The binder covers a surface of the DUF4258 domain-containing protein from Natrialba that is built from strands, with adjoining helices and loops, and that mixes hydrophobic, polar and charged side chains.

Target sequence: MGDEQSDKIDQYEVTMSHTAKSKEFRYLKAWEIEEHIHDPNTVYYNPQRDQYLIPVYREVHNENWNHGQDEKIVIIVSIVDGGTRAIVVTQTSDHYDWSRFEKVNSLGEG

Starting sequence of the 88-residue helical minibinder: SAEFDRLIAETERLLAEVERDIAGFEDDEDHQLISIFLRNARSLRDEYRRARSEKLREDLRAELRSYLDDLRDLREHFRALRAARAAQ

Folding the sequences together gives this model.
């Protein structure tokens, strides 16, 4: 039983800020960010800034380690143009108090 | 604290500088983006100013520093545009 998912988050025209793109060498590639924007596992909303936070967990390998370590990367997104465009404001490491944010079902719900 | 006051002053200075640097480039496609950053940095500064717990202050400081770095990066685009306009 492979795929029961039938609902998809609406397609967005994705715009990468220069800042988010310049961080690709350390964090997520543009194509990875776009995948998460269109199919996020978890979305949080920051009402103070009208922004969404998409946490992404990935395993990071270092040549000096015998094992991978999990890394949490946060994609910051603004939804504009009446819900049709997603601006990737930045991507960054997790430094948040997540109790500040409201868990939501999809981008654009706030 | 001295660090708190310094970060607030730095933020206010950068916001004012960015507003001046992007004046006259309202037609540039990145103007919407930097305007979003400006609005959110102001909101974050205000939230940081009101924060009372050390945990929240630490979170907001880190986030504000990240936004200021992003603003500096975006500003360089407009400074290049301004320099190009002056060379014509």
């Amino acid at each position: 039983m492979g795929d029961e998912q039938s609902d998809k988050i609406d397609q967005y025209e994705v715009t990468m800020s220069h800042t988010a793109k310049s961080k690709e060498f350390r964090y997520l590639k543009a194509w990875e960010i776009e995948e998460h924007i269109h199919d996020p596992n978890t979305v949080y909303y920051n009402p103070q800034r009208d922004q969404y936070l998409i946490p992404v967990y990935r395993e990071v390998h270092n040549e000096n380690w015998n094992h991978g370590q999990d890394e949490k990367i946060v994609i910051i997104v603004s939804i504009v143009d009446g819900g049709t465009r997603a601006i990737v404001v930045t991507q960054t490491s997790d430094h948040y108090d997540w109790s500040r944010f409201e868990k939501v079902n999809s981008l654009g719900e706030g | 604290s001295a660090e708190f006051d310094r970060l607030i002053a730095e933020t206010e200075r950068l916001l004012a500088e960015v507003e001046r640097d992007i004046a006259g480039f309202e037609d540039d496609e990145d103007h919407q983006l930097i305007s979003i950053f400006l609005r959110n940095a102001r909101s974050l500064r205000d939230e940081y100013r009101r924060a009372r717990s050390e945990k929240l202050r630490e979170d907001l400081r880190a986030e504000l520093r990240s936004y200021l770095d992003d603003l500096r990066d975006l500003r360089e685009h407009f400074r290049a545009l301004r320099a190009a306009r002056a060379a014509q």

All structures and binding effects described here are computed, and none is measured. Each candidate is made from, and compared with, the best design so far, called the parent.

The first candidate carries L33V in binder helix 2. The starting design cannot be placed reliably on the target, so L33 has no assignable contacts. By the model's reckoning, the variant is a far stronger binder than the parent. It takes up a defined position, with V33 against target S17 and I87, which suggests that the shorter valine fits where leucine is too bulky. L33V is carried forward.

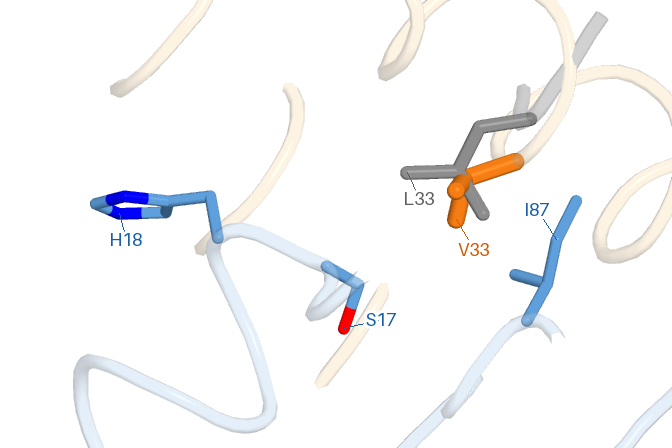
L33V beside target S17, H18 and I87, with the old side chain in gray, the new one in orange and target residues in blue. Each close-up shows one of several predicted models, with close polar atoms joined by dashes; the description keeps to bonds found in a majority of the models.

D59N and E63Q neutralize two acids in helix 3. In the parent, D59 pairs with target R100 and hydrogen-bonds to the backbone of target D97, while E63 forms salt bridges with target R49 and R100. The predicted verdict is an impaired binder, and the parent stays. N59 only grazes target H95, and Q63 bonds to the H95 backbone. Losing the salt bridges is the likely cost, though neither change is tested alone.

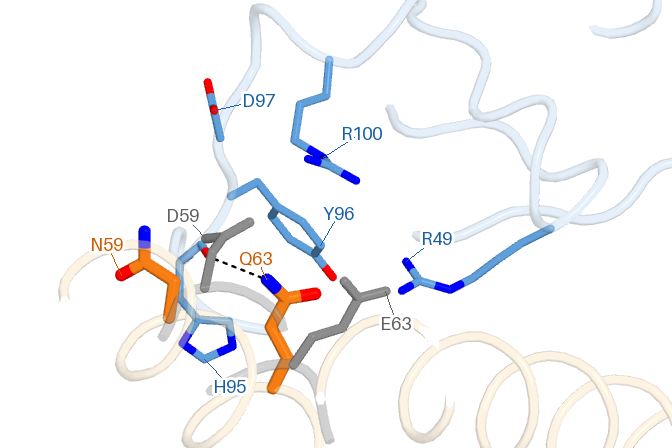
D59N and E63Q with target R49, H95, Y96, D97 and R100.

The next candidate combines L44Q and D73A. Binder L44 lies against target R49, and D73 brushes target H18. Swapped into the parent, these changes severely impair predicted binding and are dropped. No reliable complex emerges. Leucine may provide a nonpolar rest for the long arginine side chain, but a role for D73 cannot be excluded.

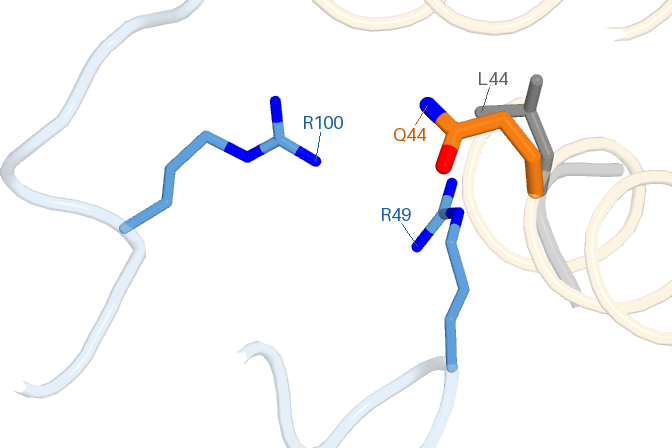
L44Q, overlaid on the parent's pose, with target R49 and R100.

F25V, F37Y and H77F come together. Binder F25 sits in a loop without lasting target contact, F37 in helix 2 rests on target V89, and H77 in helix 3 hydrogen-bonds to target H18. The computed effect on binding is strongly favorable, and all three are kept. Y37 retains the packing and adds a hydrogen bond to the V89 backbone, while F77 lies against H18 without bonding to it. Elsewhere, binder E29 engages target T15 and R85, and binder Q32 bonds to target D81. The tyrosine hydroxyl plausibly helps anchor helix 2, but the credit cannot be divided.

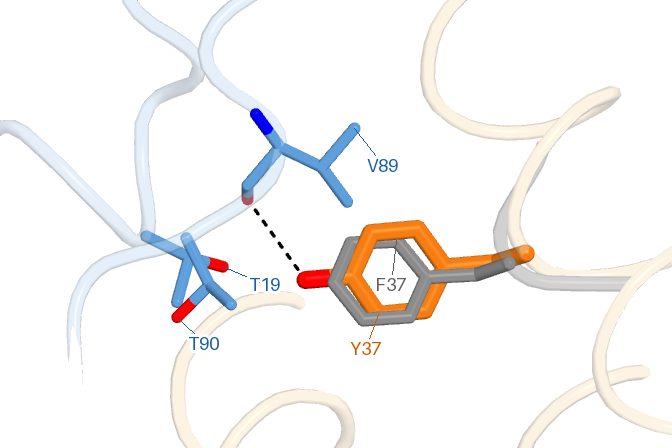
F37Y with target T19, V89 and T90.

I36H, S43D and D59K alter both contacting helices. Binder I36 covers target I87 and V89, S43 hydrogen-bonds to target R49 and the Q48 backbone, and D59 pairs with target R100. The binder bearing these changes is predicted to stick far worse than the parent and is set aside. Its placement becomes uncertain. A polar histidine on a hydrophobic patch and a lysine facing arginine are both plausible causes, and S43D may also contribute.

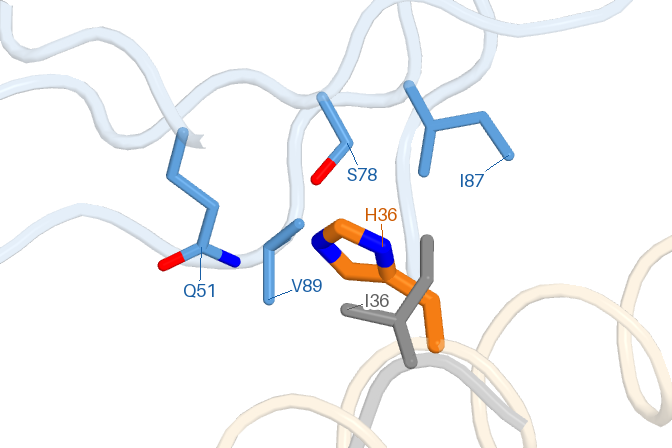
I36H, overlaid on the parent's pose, with target Q51, S78, I87 and V89.

L38R and R50E both fall in helix 2, where L38 makes no persistent target contact and R50 hydrogen-bonds to target Q48. For this pair, predicted binding is higher, and the candidate becomes the parent. Neither new side chain holds on to the target, although binder S43 now packs against target R49 and binder D70 gains a backbone-mediated hydrogen bond with target T19. The benefit seems indirect, perhaps from removing a positive charge near R49.

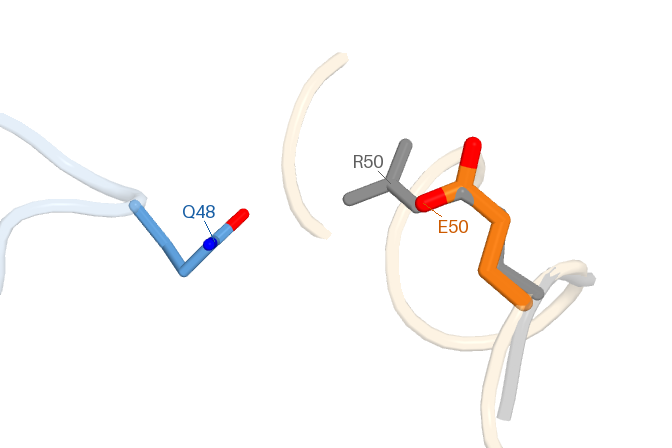
R50E with target Q48.

E63Q is next paired with S66N. Binder E63 bridges target R49 and R100, and S66 only skims target T92 and H95. The model rates the variant a weaker binder than the parent, which is retained. Q63 hydrogen-bonds to R49 and the H95 backbone, and N66 to T92 and H95, but binder N40 and S43 lose contacts with R49. The added neutral bonds apparently do not make up for charge pairing at the arginines.

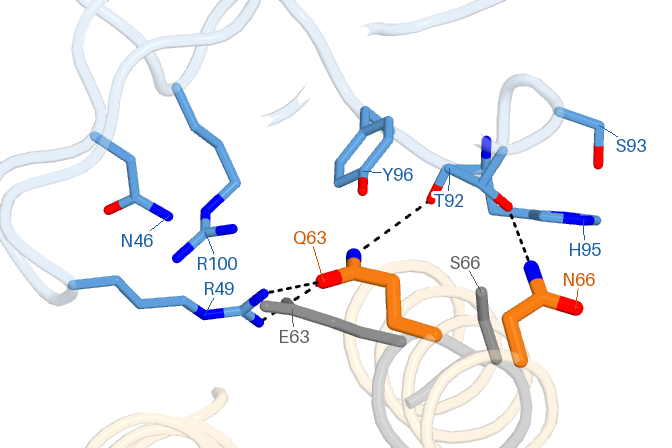
E63Q and S66N with target R49, T92, H95, Y96 and R100.

I36E and E63L replace the binder's isoleucine over target I87 and V89 and its glutamate between target R49 and R100. The computed verdict is a badly impaired binder, and neither change is kept. The model finds no dependable bound arrangement. Each change probably mismatches its surroundings, one putting charge on a nonpolar patch and the other leaving the arginines short of an acidic partner.

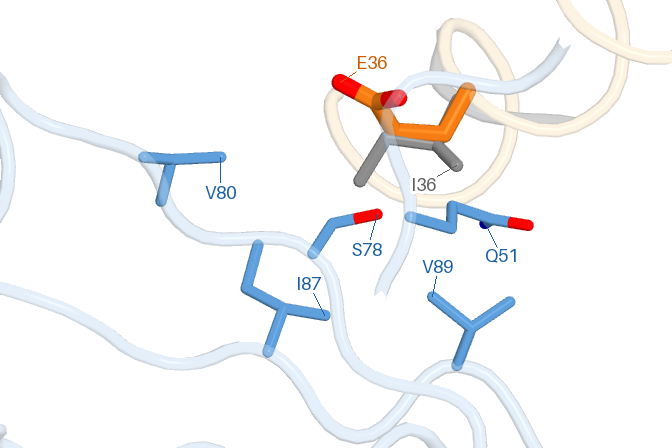
I36E, overlaid on the parent's pose, with target Q51, S78, V80, I87 and V89.

V33A shortens the binder residue resting on target S17, and D59E lengthens the acid that meets target D97 and R100. Introduced into the parent, they greatly weaken modelled binding and are discarded. A33 scarcely reaches target I87. E59 keeps the salt bridge and backbone hydrogen bond but brings its charge close to D97, and binder N40 and S43 lose contacts with target R49. Lost packing, repulsion or both could be responsible.

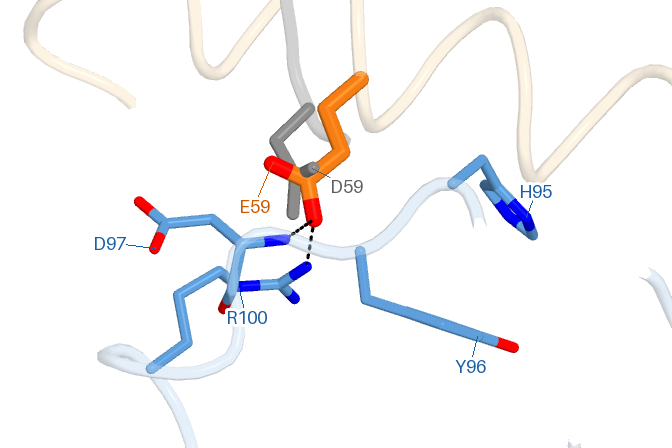
D59E with target H95, Y96, D97 and R100.

E58R reverses a charge in helix 3 at a position with no sustained target contact. The predicted effect on binding is essentially null, and the parent keeps E58. R58 does not engage the target either, which probably explains the tolerance.

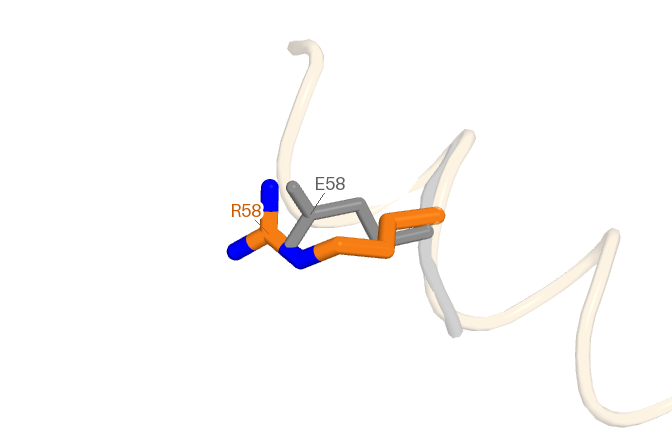
E58R, with no target residue near enough to be drawn.

In the candidate with N40T and E63W, both positions adjoin target R49. Binder N40 lies against it and hydrogen-bonds to target Q51, while E63 pairs with it and with target R100. This binder is expected to stick far worse than the parent and is not pursued. T40 keeps the Q51 bond but leaves R49, and binder S43 loses its R49 bond. W63 contacts target R49, H95 and Y96, yet aromatic packing seems a poor substitute for the salt bridges.

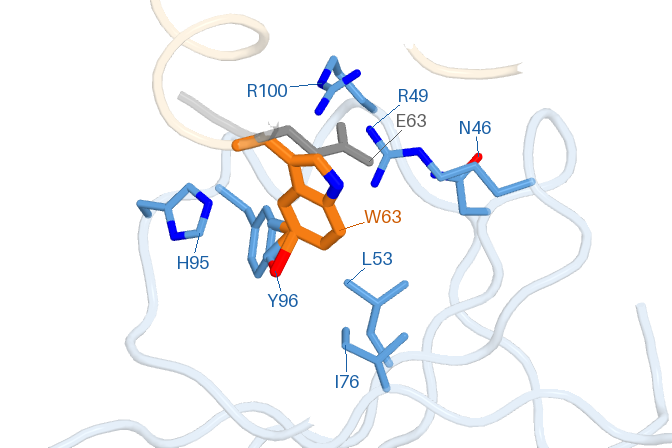
E63W with target R49, H95, Y96 and R100 among its neighbors.

V33L, N40D and F77E change the binder residues that touch, respectively, target S17, target R49 and Q51, and target H18. For this set, computed binding is much lower, and the parent stands. The binder no longer settles in a defined position. This echoes the starting design, which also has L33, although either new acid could add to the loss.

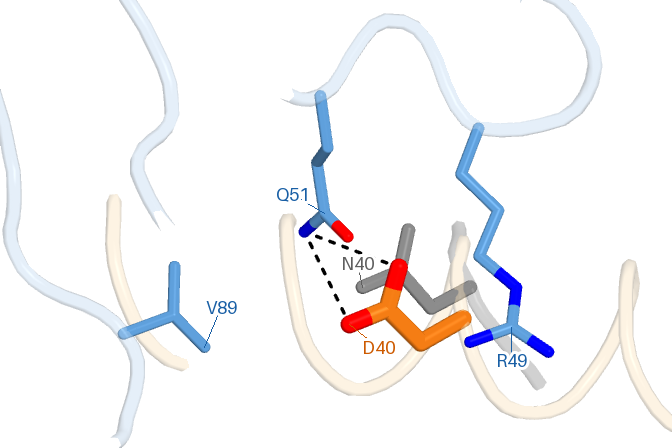
N40D with target R49, Q51 and V89.

R20A in helix 1 and L68R in helix 3 replace residues that have no regular contact with the target. By the model's estimate, the variant is a stronger binder, and both changes are carried forward. The new residues also stay off the interface. Binder Y67 gains a hydrogen bond to target R49, while the S43 packing and D70 backbone-mediated bond acquired earlier disappear. These contacts do not clearly explain the gain.

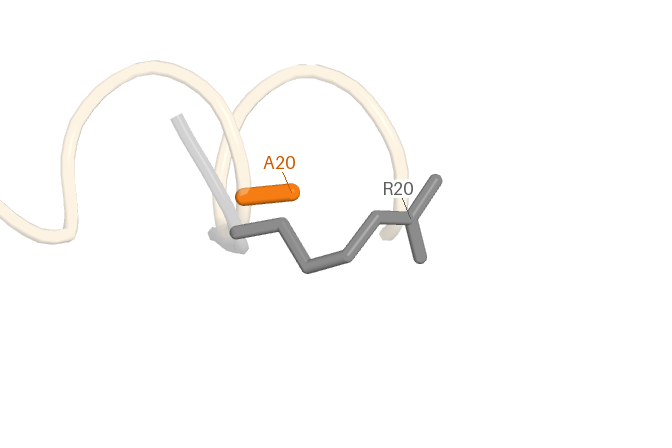
R20A, with no target residue within drawing range.

D70Y replaces a helix 3 aspartate that rests on target T19, pairs with target K23 and hydrogen-bonds to target T90. The model's verdict is a severely impaired binder, so D70 stays. Y70 packs against T19 and T90 but makes none of those polar bonds. Binder Y37 and L74 gain contacts, whereas binder I36, N40 and K55 lose theirs with target V89, Q51 and D97, respectively. The large ring probably shifts the binder as well as removing a polar anchor.

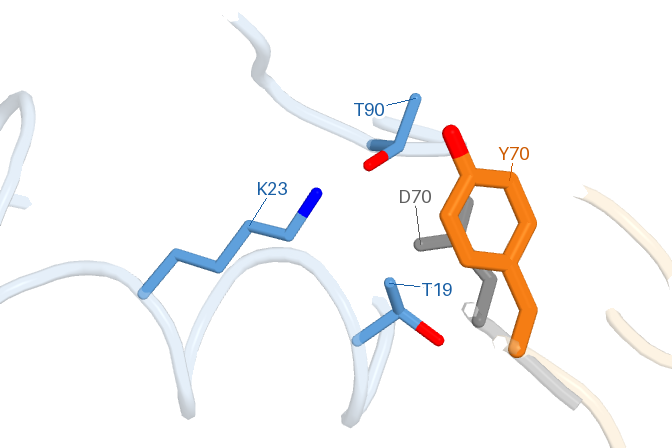
D70Y with target T19, K23 and T90.

E63D and F77T shrink two binder side chains, the acid bridging target R49 and R100 and the ring against target H18. Placed in the parent, they impair predicted binding and are not kept. D63 preserves the salt bridges and bonds to target H95, and T77 still touches H18, but binder S43 and Y67 lose their bonds to R49. The shorter acid may disturb the network around R49, or threonine may cover H18 less well.

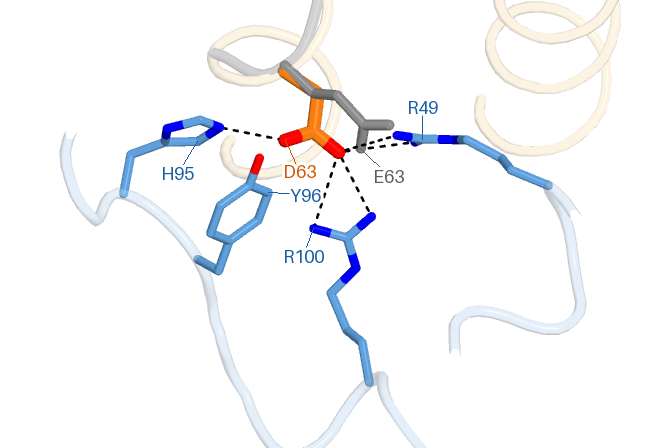
E63D with target R49, H95, Y96 and R100.

D70N puts an amide in place of the binder acid that meets target T19, K23 and T90. The computed effect on binding is about neutral, and the parent is unchanged. N70 still rests on T19 and hydrogen-bonds to K23 and T90. Taken with D70Y, this suggests that compact size and hydrogen bonding matter more here than charge.

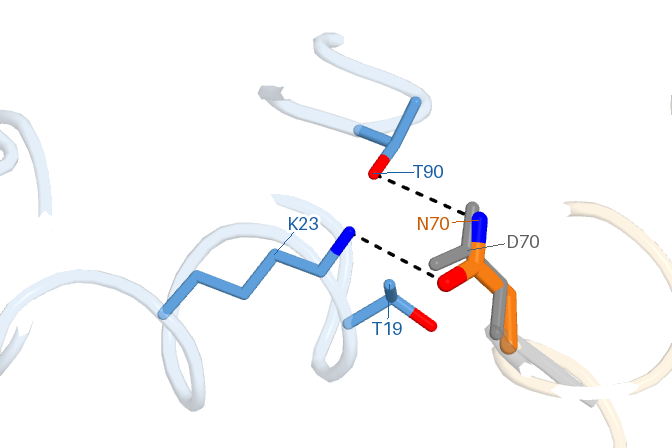
D70N with target T19, K23 and T90.

N40H and K55R enlarge two binder residues, N40 against target R49 and Q51, and K55 in a salt bridge with target D97. The binder bearing them is predicted to stick worse than the parent, and they are dropped. R55 keeps the salt bridge. H40 bonds to the R49 backbone and touches Q51 but no longer hydrogen-bonds to it, a possible cause that this pairing does not isolate.

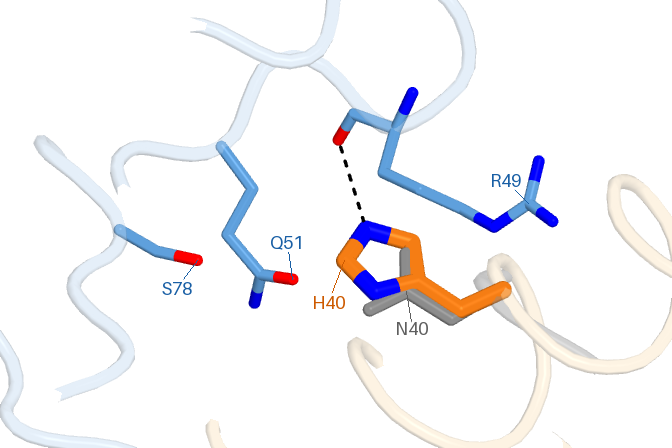
N40H with target R49, Q51 and S78.

The best design overall is the candidate that introduces R20A and L68R, which also inherits F25V, L33V, F37Y, L38R, R50E and H77F. It has a confidently modelled interface and is predicted to bind far better than the starting design.

Final sequence: SAEFDRLIAETERLLAEVEADIAGVEDDEDHQVISIYRRNARSLRDEYREARSEKLREDLRAELRSYRDDLRDLREFFRALRAARAAQ

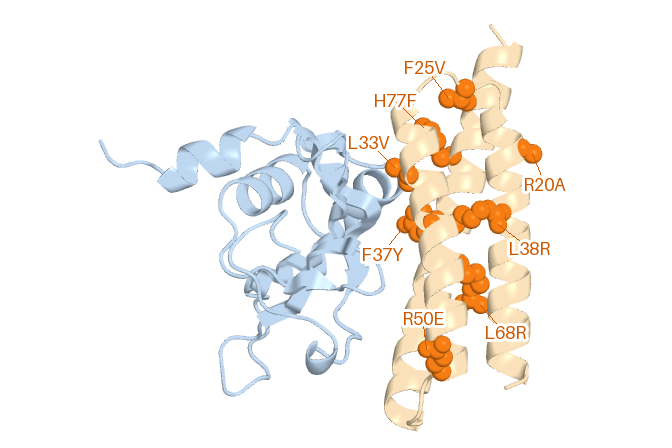
The final complex, with the target in pale blue, the binder in pale orange and side chains that differ from the start as orange spheres.

The predictions favor a binder that meets this target with helices 2 and 3. On helix 2, they favor valine at 33 against target S17, the only gain traced to a single change, with hydrophobic I36 over target I87 and V89 and aromatic Y37 on V89. Binder E29 and Q32 add polar contacts nearby. Target R49 is best surrounded by binder N40, S43, L44, E47 and Y67, with glutamate at 63 linking it to target R100 and aspartate at 59 meeting R100 and the D97 backbone. Further along helix 3, position 70 suits a compact hydrogen-bonding residue, aspartate or asparagine, facing target K23 and T90, and binder F77 and F78 cover target H18.

The predictions disfavor a bulky ring at 70 and leucine at 33. On the less certain evidence of combined changes, they also disfavor alanine at 33, polar residues at 36, 44 or 77, replacement of N40, and neutralizing or resizing the acids at 59 and 63. Positions away from the interface appear more permissive, and changes there can improve predicted binding without touching the target.